# Variants of a minibinder against a Bacillota acyltransferase

The target was an acyltransferase from Bacillota, possibly a single domain of it.

Target sequence: MTVEPEGKVIIGKNCFFNHHCSLTSLKNIYIGDDCIFGENVKIYDHNHNIDKKSIIFRKQGYNIASVIIGNNCWIGSNVTILPGVCIGNNVVIGAGSIITKNISDNTMLIQKKINFQKLI

Starting binder sequence: MRELIVELPAVDGSEARMLVRLQEDEDPSRPRRLVVDVLSNAKILNGDRPVIRLRVGDRLIRVENTGEALIVEFFRLRQ

The predicted pose of the binder on its target:
Amino acid sequence: MTVEPEGKVIIGKNCFFNHHCSLTSLKNIYIGDDCIFGENVKIYDHNHNIDKKSIIFRKQGYNIASVIIGNNCWIGSNVTILPGVCIGNNVVIGAGSIITKNISDNTMLIQKKINFQKLI
Amino acid sequence: MRELIVELPAVDGSEARMLVRLQEDEDPSRPRRLVVDVLSNAKILNGDRPVIRLRVGDRLIRVENTGEALIVEFFRLRQ
């Protein structure tokens, strides 16, 4: 018999999480040292596929990719971090952001809201 | 649906609580997700271990505080 890991969360030293943060894993979520998370931060290393038009959403399987957050990051309240995102060291993310792309070290990210719709 | 509350001492002398659970998929053929919910304000401290193992059927949840990191793992046992 073998043991196969399906989800894993690693949180480094001296991290602070405010209320209602949640980390949901099918692969790996890694958080380095000295990070601060505001309220209601959500981190996912998976999402449903939406590419197959003839299949209902819950049956389309998952896109799975690890999330990595470096050291000394400040993640604002109500931030969502999506699969495959690598966040470097010394990053500040403004509250309410939805993070879909990697963020380099020593970066402050603040998002403006823009609506986008796509037929699938 | 077994849940674990993991209590860790915080730097300020309070208690930090995390809920470690398996989240069911809408499609029962898909794997369960490992969820770590922060129940209170929590500073993750280097703590003196427990290694906690909870077995639910063919699944294992392991929680370990190694002094360098808090590690929460979900395993599926295969035949």
């Amino acid at each position: 018999m073998t043991v196969e890991p399906e989800g894993k969360v690693i949180i480094g030293k001296n991290c602070f999480f405010n209320h209602h943060c949640s980390l949901t894993s099918l692969k790996n979520i890694y958080i380095g040292d000295d990070c601060i998370f505001g309220e209601n931060v959500k981190i996912y290393d998976h999402n449903h596929n939406i590419d197959k038009k003839s299949i209902i959403f819950r049956k389309q399987g998952y896109n799975i990719a690890s999330v990595i957050i470096g050291n000394n990051c400040w993640i604002g309240s109500n931030v969502t971090i999506l699969p495959g995102v690598c966040i470097g060291n010394n990053v500040v993310i403004g509250a309410g952001s939805i993070i879909t792309k990697n963020i380099s070290d020593n970066t402050m990210l603040i998002q403006k809201k823009i609506n986008f719709q796509k037929l699938i | 649906m077994r849940e674990l509350i993991v209590e860790l001492p915080a730097v300020d002398g309070s208690e930090a609580r995390m809920l470690v659970r398996l989240q069911e998929d809408e499609d029962p053929s898909r794997p369960r997700r490992l969820v770590v919910d922060v129940l209170s304000n929590a500073k993750i401290l280097n703590g003196d271990r427990p290694v906690i193992r909870l077995r639910v059927g063919d699944r294992l949840i392991r929680v370990e505080n190694t002094g360098e990191a808090l590690i929460v793992e979900f395993f599926r046992l295969r035949q």

All structures and all shifts in binding were computed predictions, and none was checked by experiment.

## The binder's loops and strand 6

Round 1 changed V to L at position 72, in strand 6 of the binder, and predicted binding stayed about the same. Neither design could be placed reliably on the target, so there were no contacts to compare. The starting design remained the parent, the design on which the next change was made.

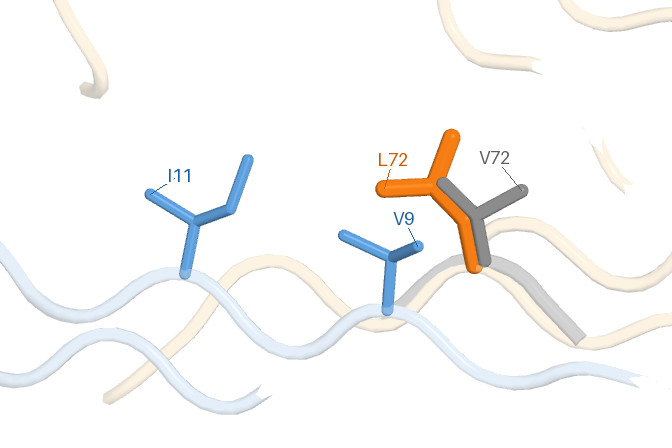
V to L at binder position 72, with the old side chain in gray, the new one in orange, and target V9 and I11 in blue. Each close-up shows one of several predicted models, with close polar atoms joined by dashes; the discussion ignores those that don't recur across predictions.

Round 2 tried N to H at position 41, in a loop, and the variant performed much like the parent in silico. Trading an amide for an imidazole ring left the binding mode unresolved.

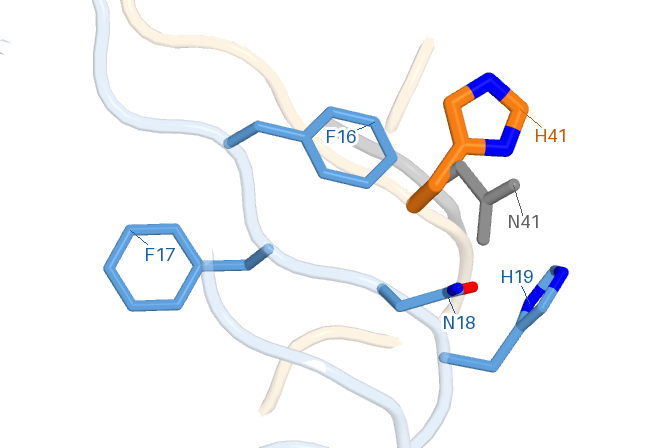
N to H at binder position 41, with target F16, F17, N18 and H19.

In round 3, R to E at loop position 30 made no appreciable difference to predicted binding. The charge was reversed, but with the placement still uncertain, this said little about the residue's surroundings.

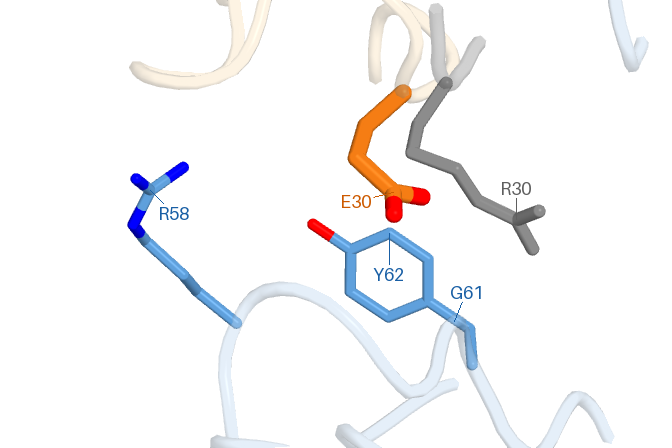
R to E at binder position 30, with target R58, G61 and Y62.

Round 4 changed L to S at position 70, in strand 6, and the variant was predicted to bind worse. Serine offers less hydrophobic surface than leucine, which may have mattered, though no trustworthy model of the complex showed why.

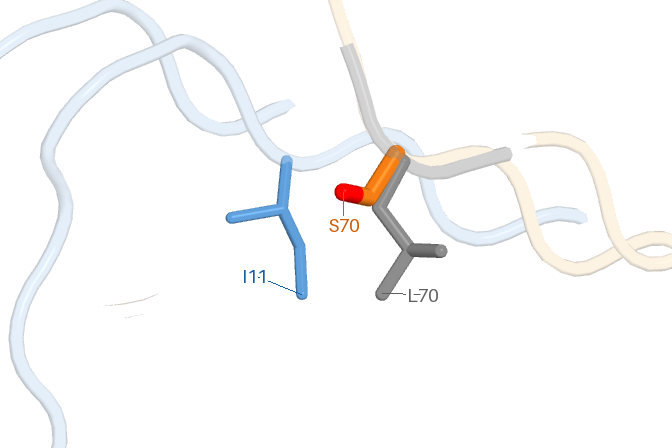
L to S at binder position 70, with target I11.

Round 5, E to Y at position 73 on the same strand, underperformed the parent in silico. Either the lost negative charge or the added aromatic bulk could have been responsible, and there were no dependable contacts to tell them apart.

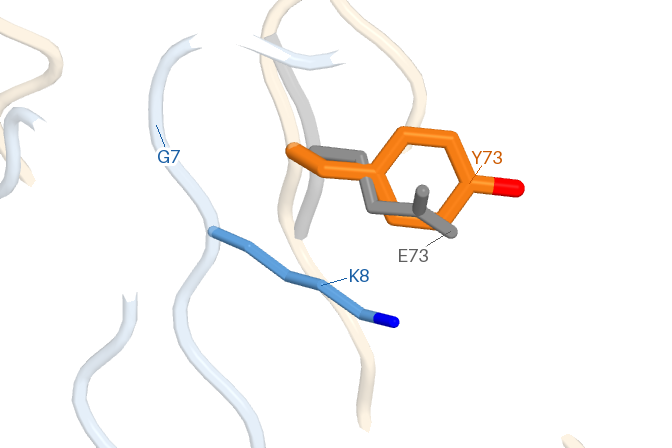
E to Y at binder position 73, with target G7 and K8.

Round 6 put R to N at position 76, further along strand 6, and this design was predicted to bind more weakly. A long cationic side chain became short and neutral, but the docking was too doubtful to tie the loss to a target residue.

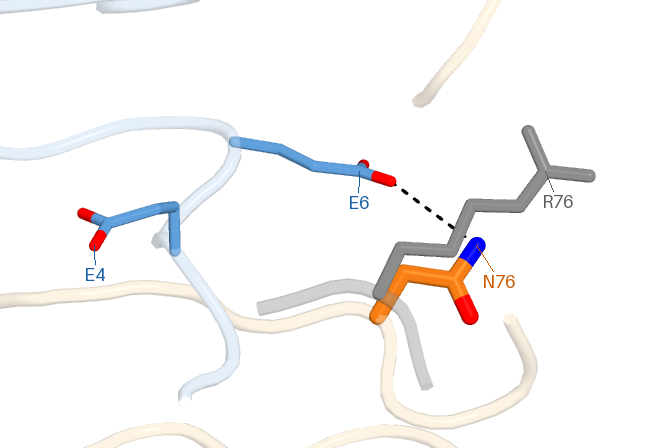
R to N at binder position 76, with target E4 and E6.

Round 7 changed F to L at position 75, next door, and predicted binding was essentially level with the parent's. The position stayed hydrophobic without its ring, and the binder still had no settled orientation.

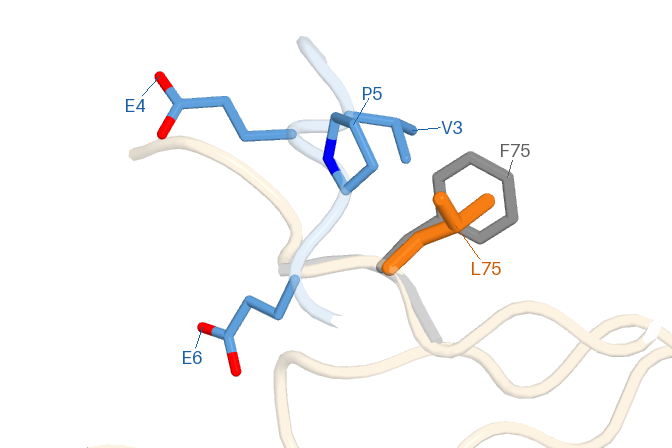
F to L at binder position 75, with target V3, E4, P5 and E6.

In round 8, D to E at loop position 25 was about neutral in silico. The side chain kept its charge and grew by a methylene, with the complex poorly defined both before and after.

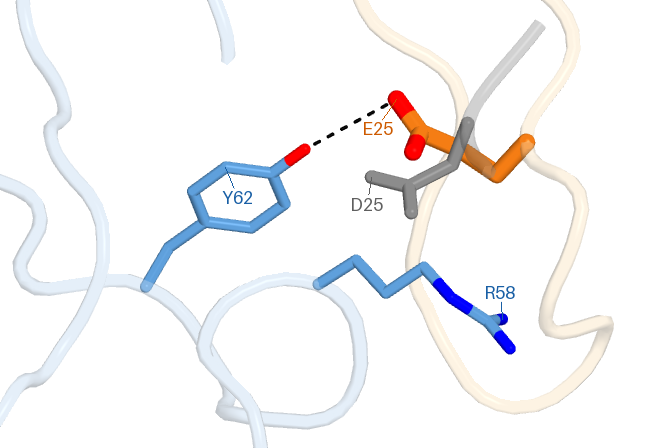
D to E at binder position 25, with target R58 and Y62.

## Strand 3 and the loop that follows it

Round 9 changed D to T at position 37, in strand 3, and the variant was predicted to bind about as well as the parent. Threonine generally suits a strand better than aspartate, yet no clear binding mode emerged. The parent was still the starting design.

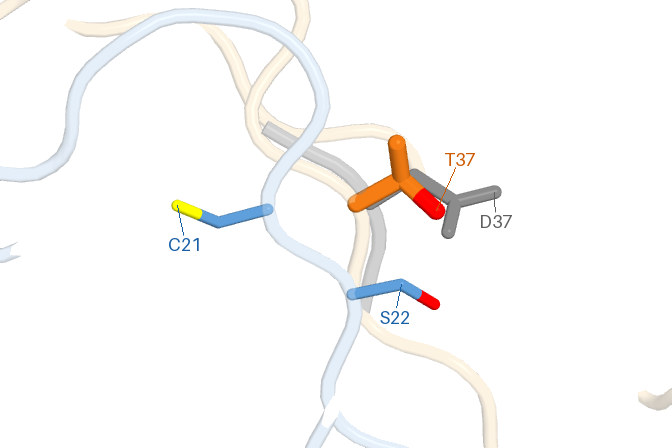
D to T at binder position 37, with target C21 and S22.

Round 10 made N to P at position 41, in the following loop, and the design was predicted to bind far better. Where the parent had no credible placement, the binder now sat on the target with P41 against target F16, N18 and H19.

Proline restricts the backbone, and its ring packs well against aromatic side chains. Since histidine had not helped here, the benefit plausibly came from holding the loop in a suitable shape while offering a compact nonpolar surface. The P41 variant became the parent.

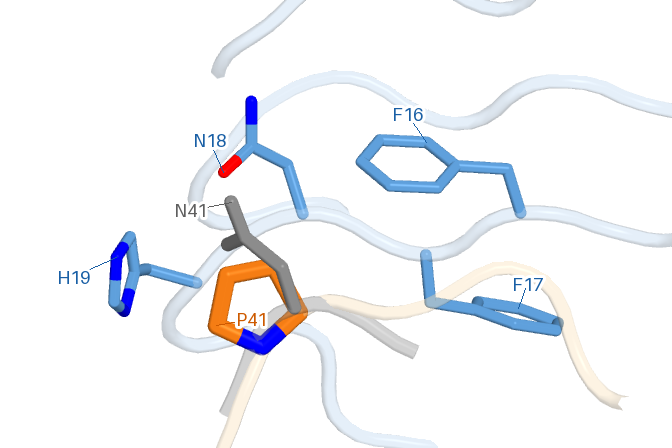
N to P at binder position 41, with target F16, F17, N18 and H19.

Round 11 changed V to F at position 38, in strand 3, and the result was predicted to bind far more tightly. Valine had touched target F17 and C21 and made a backbone hydrogen bond with C21. Phenylalanine kept these contacts and added backbone pairing with target H20. Elsewhere, binder R30 came against target K59 and Q60, binder R33 lost its hydrogen bond to target Y62, and binder R76 left target E6.

The larger ring probably covered this hydrophobic patch more fully and seated the strand better. F38 was carried forward with P41.

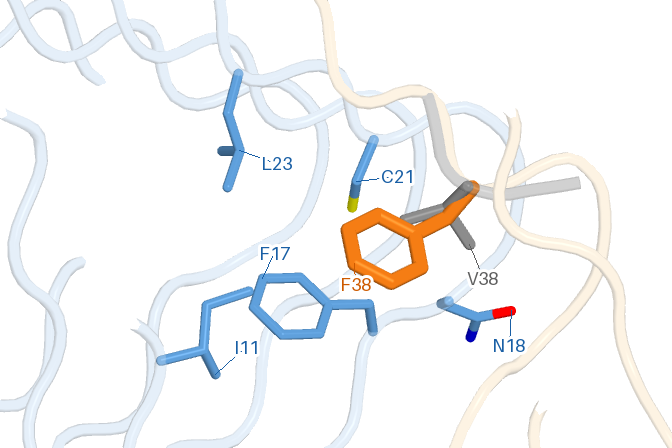
V to F at binder position 38, with target I11, F17, N18, C21 and L23.

## The loops on either side of strand 3

In round 12, E to D at position 26, in the loop before strand 3, gave a design predicted to bind far worse. Both side chains only grazed target R58, so the contacts did not explain so large a drop. The parent kept E26.

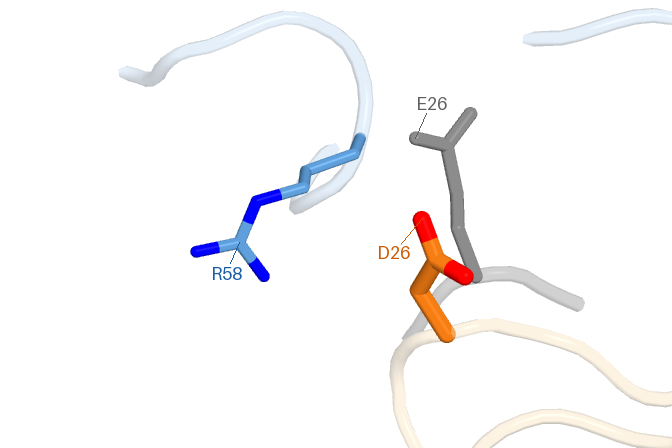
E to D at binder position 26, with target R58.

Round 13 changed K to R at position 43, in the loop after strand 3, and the variant outperformed the parent in silico. Lysine had simply rested against target N14. Arginine retained that contact, hydrogen-bonded to the N14 backbone and also reached target F16.

Its flat guanidinium group can donate hydrogen bonds while lying against an aromatic ring, which likely suited this spot better than lysine's amine. R43 joined the parent.

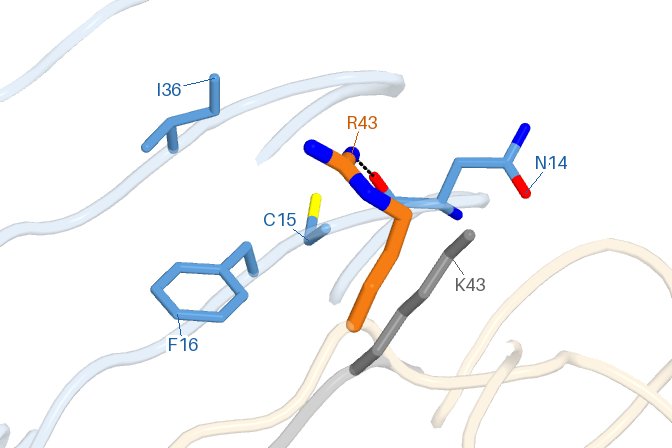
K to R at binder position 43, with target N14, C15, F16 and I36.

Round 14 tried A to P at position 42, in the same loop, and the design was predicted to bind far more weakly. Alanine had formed a main-chain hydrogen bond with target F17. Proline lost it and lay against target F16, N18 and H19, while binder P41 lost contact with F16 and N18, and binder F38 lost its backbone bond to target H20. New contacts from binder L34, S40 and I44 did not compensate.

Proline has no backbone NH to donate, so it probably interrupted the pairing and displaced its neighbor. A42 stayed.

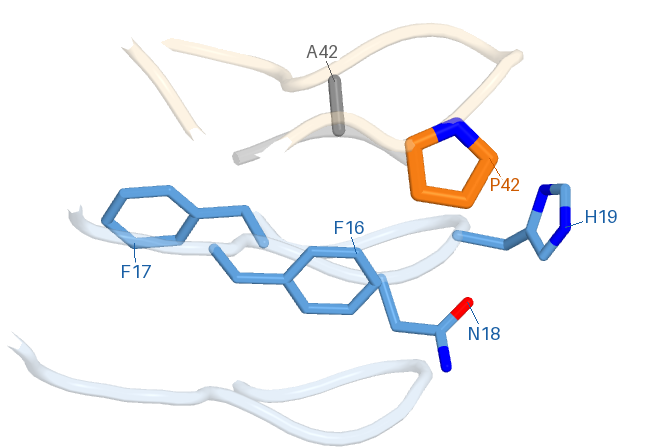
A to P at binder position 42, with target F16, F17, N18 and H19.

## Side chains along strands 6 and 3

Round 15 changed F to T at position 74, in strand 6, and predicted binding hardly moved. Both residues paired through the backbone with target E6 and G7 and leaned on E6, suggesting that the ring was dispensable. Other contacts shifted both ways: binder E26 gained a salt bridge with target R58, for example, while binder R30 left target Y62. The change was not kept.

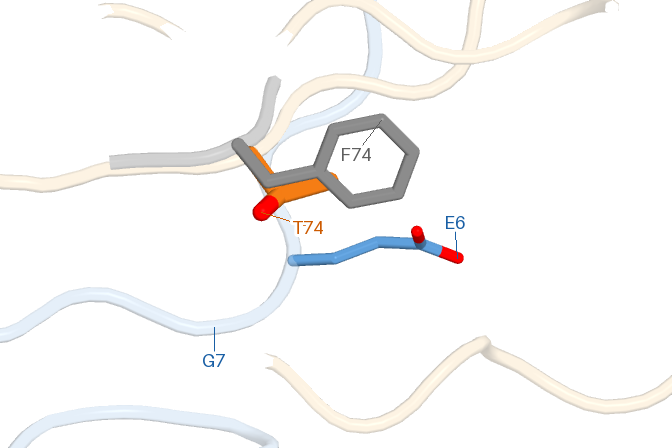
F to T at binder position 74, with target E6 and G7.

Round 16, R to I at position 33 in strand 3, underperformed in silico. Arginine had stretched across target T24, L26 and H46 and, in this parent, hydrogen-bonded to target Y62. Isoleucine touched the same residues but could not make that bond. Binder V35 also lost contact with target T24, although binder L34 and F74 gained packing.

The site seemed to prefer a long side chain with a polar tip to a short, branched hydrophobe, and R33 was retained.

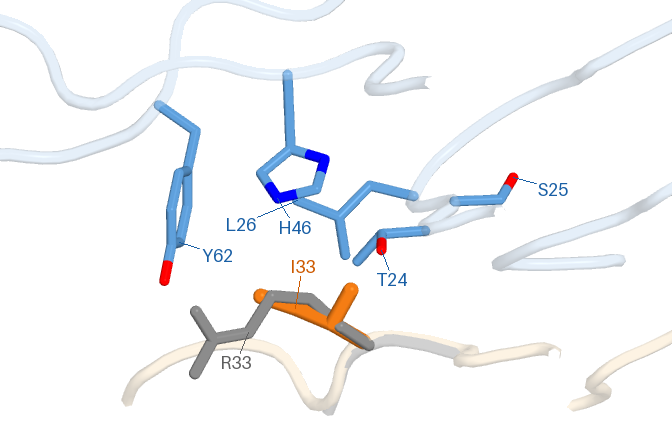
R to I at binder position 33, with target T24, S25, L26, H46 and Y62.

Round 17 changed F to I at position 38, and the variant was predicted to bind far worse. In the current parent, the phenylalanine spanned target I11, F17, C21 and L23. Isoleucine preserved the backbone bonds with target H20 and C21 but packed only against F17 and C21. Binder I44 also came away from target F17, while binder L34 and F74 picked up contacts.

Like valine, isoleucine was apparently too short to cover the patch, so hydrophobicity alone did not seem to suffice. The parent was unchanged.

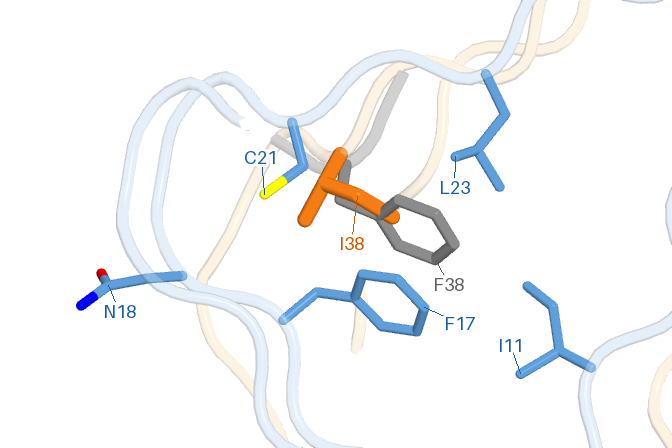
F to I at binder position 38, with target I11, F17, N18, C21 and L23.

Round 18 made F to N at position 38, and this design underperformed the parent by a wide margin in silico. Asparagine kept the strand pairing and added hydrogen bonds to the backbone of target N18 and C21, but gave up all of the ring's packing. Binder R43 and I44 gained hydrogen bonds with target N14, and binder P41 lost contact with target N18.

The extra polar bonds presumably could not repay the loss of buried hydrophobic surface. F38 stayed.

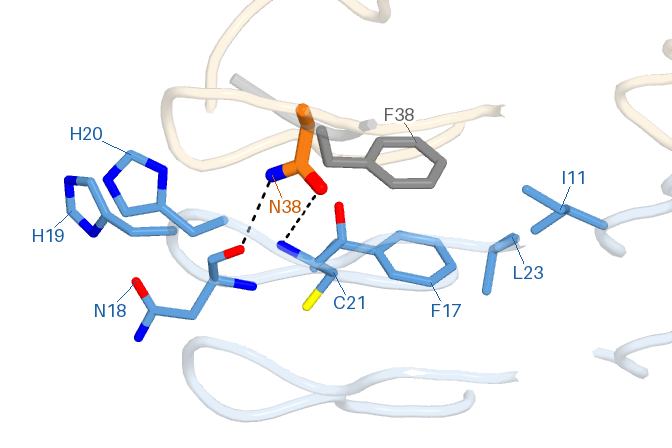
F to N at binder position 38, with target I11, F17, N18, H19, H20, C21 and L23.

## The whole interface

The best design in the series was that of round 13, combining N to P at position 41, V to F at position 38 and K to R at position 43. It was predicted to bind far better than the starting design, and its interface was modelled with confidence.

Final binder sequence: MRELIVELPAVDGSEARMLVRLQEDEDPSRPRRLVVDFLSPARILNGDRPVIRLRVGDRLIRVENTGEALIVEFFRLRQ

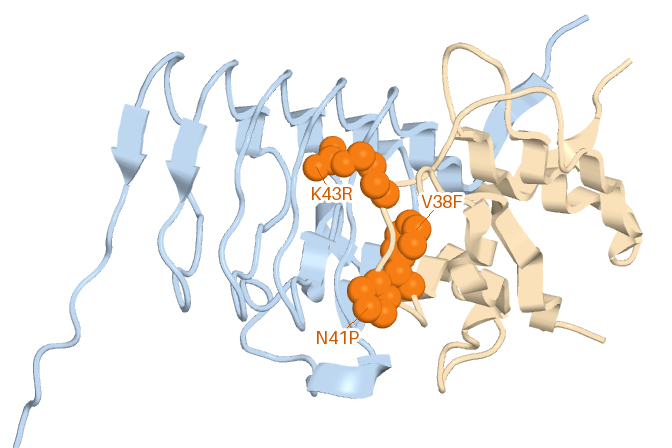
The final complex, with the target in pale blue, the binder in pale orange, and the side chains that differ from the start as orange spheres.

## What this target wants from a binder

The predictions favored a binder that paired with the target's backbone along two stretches. Binder L34, V36 and F38 in strand 3, followed by A42 and I44, bonded to target residues between C15 and S25. Binder L70, V72 and F74 in strand 6 did the same between target E6 and I11.

On that framework, the strongest predicted preferences were for a large aromatic side chain at binder position 38, over target I11, F17, C21 and L23, and for proline at 41, against target F16, N18 and H19. Position 42 appeared to need a free backbone NH, as alanine provided. Arginine was favored at 43 and 33, where it combined packing with hydrogen bonding, whereas position 74 accepted either phenylalanine or threonine.

The predictions argued against smaller or polar residues at binder position 38, proline at 42, isoleucine at 33 and, for no evident structural reason, aspartate at 26. Serine at 70, tyrosine at 73 and asparagine at 76 were also disfavored. In the final model, binder L70 lay against target I11 and binder E73 against target K8, which would suit a hydrophobic and an acidic side chain respectively. Those positions, however, were varied only in a binder without a reliable placement, so that reading remained tentative.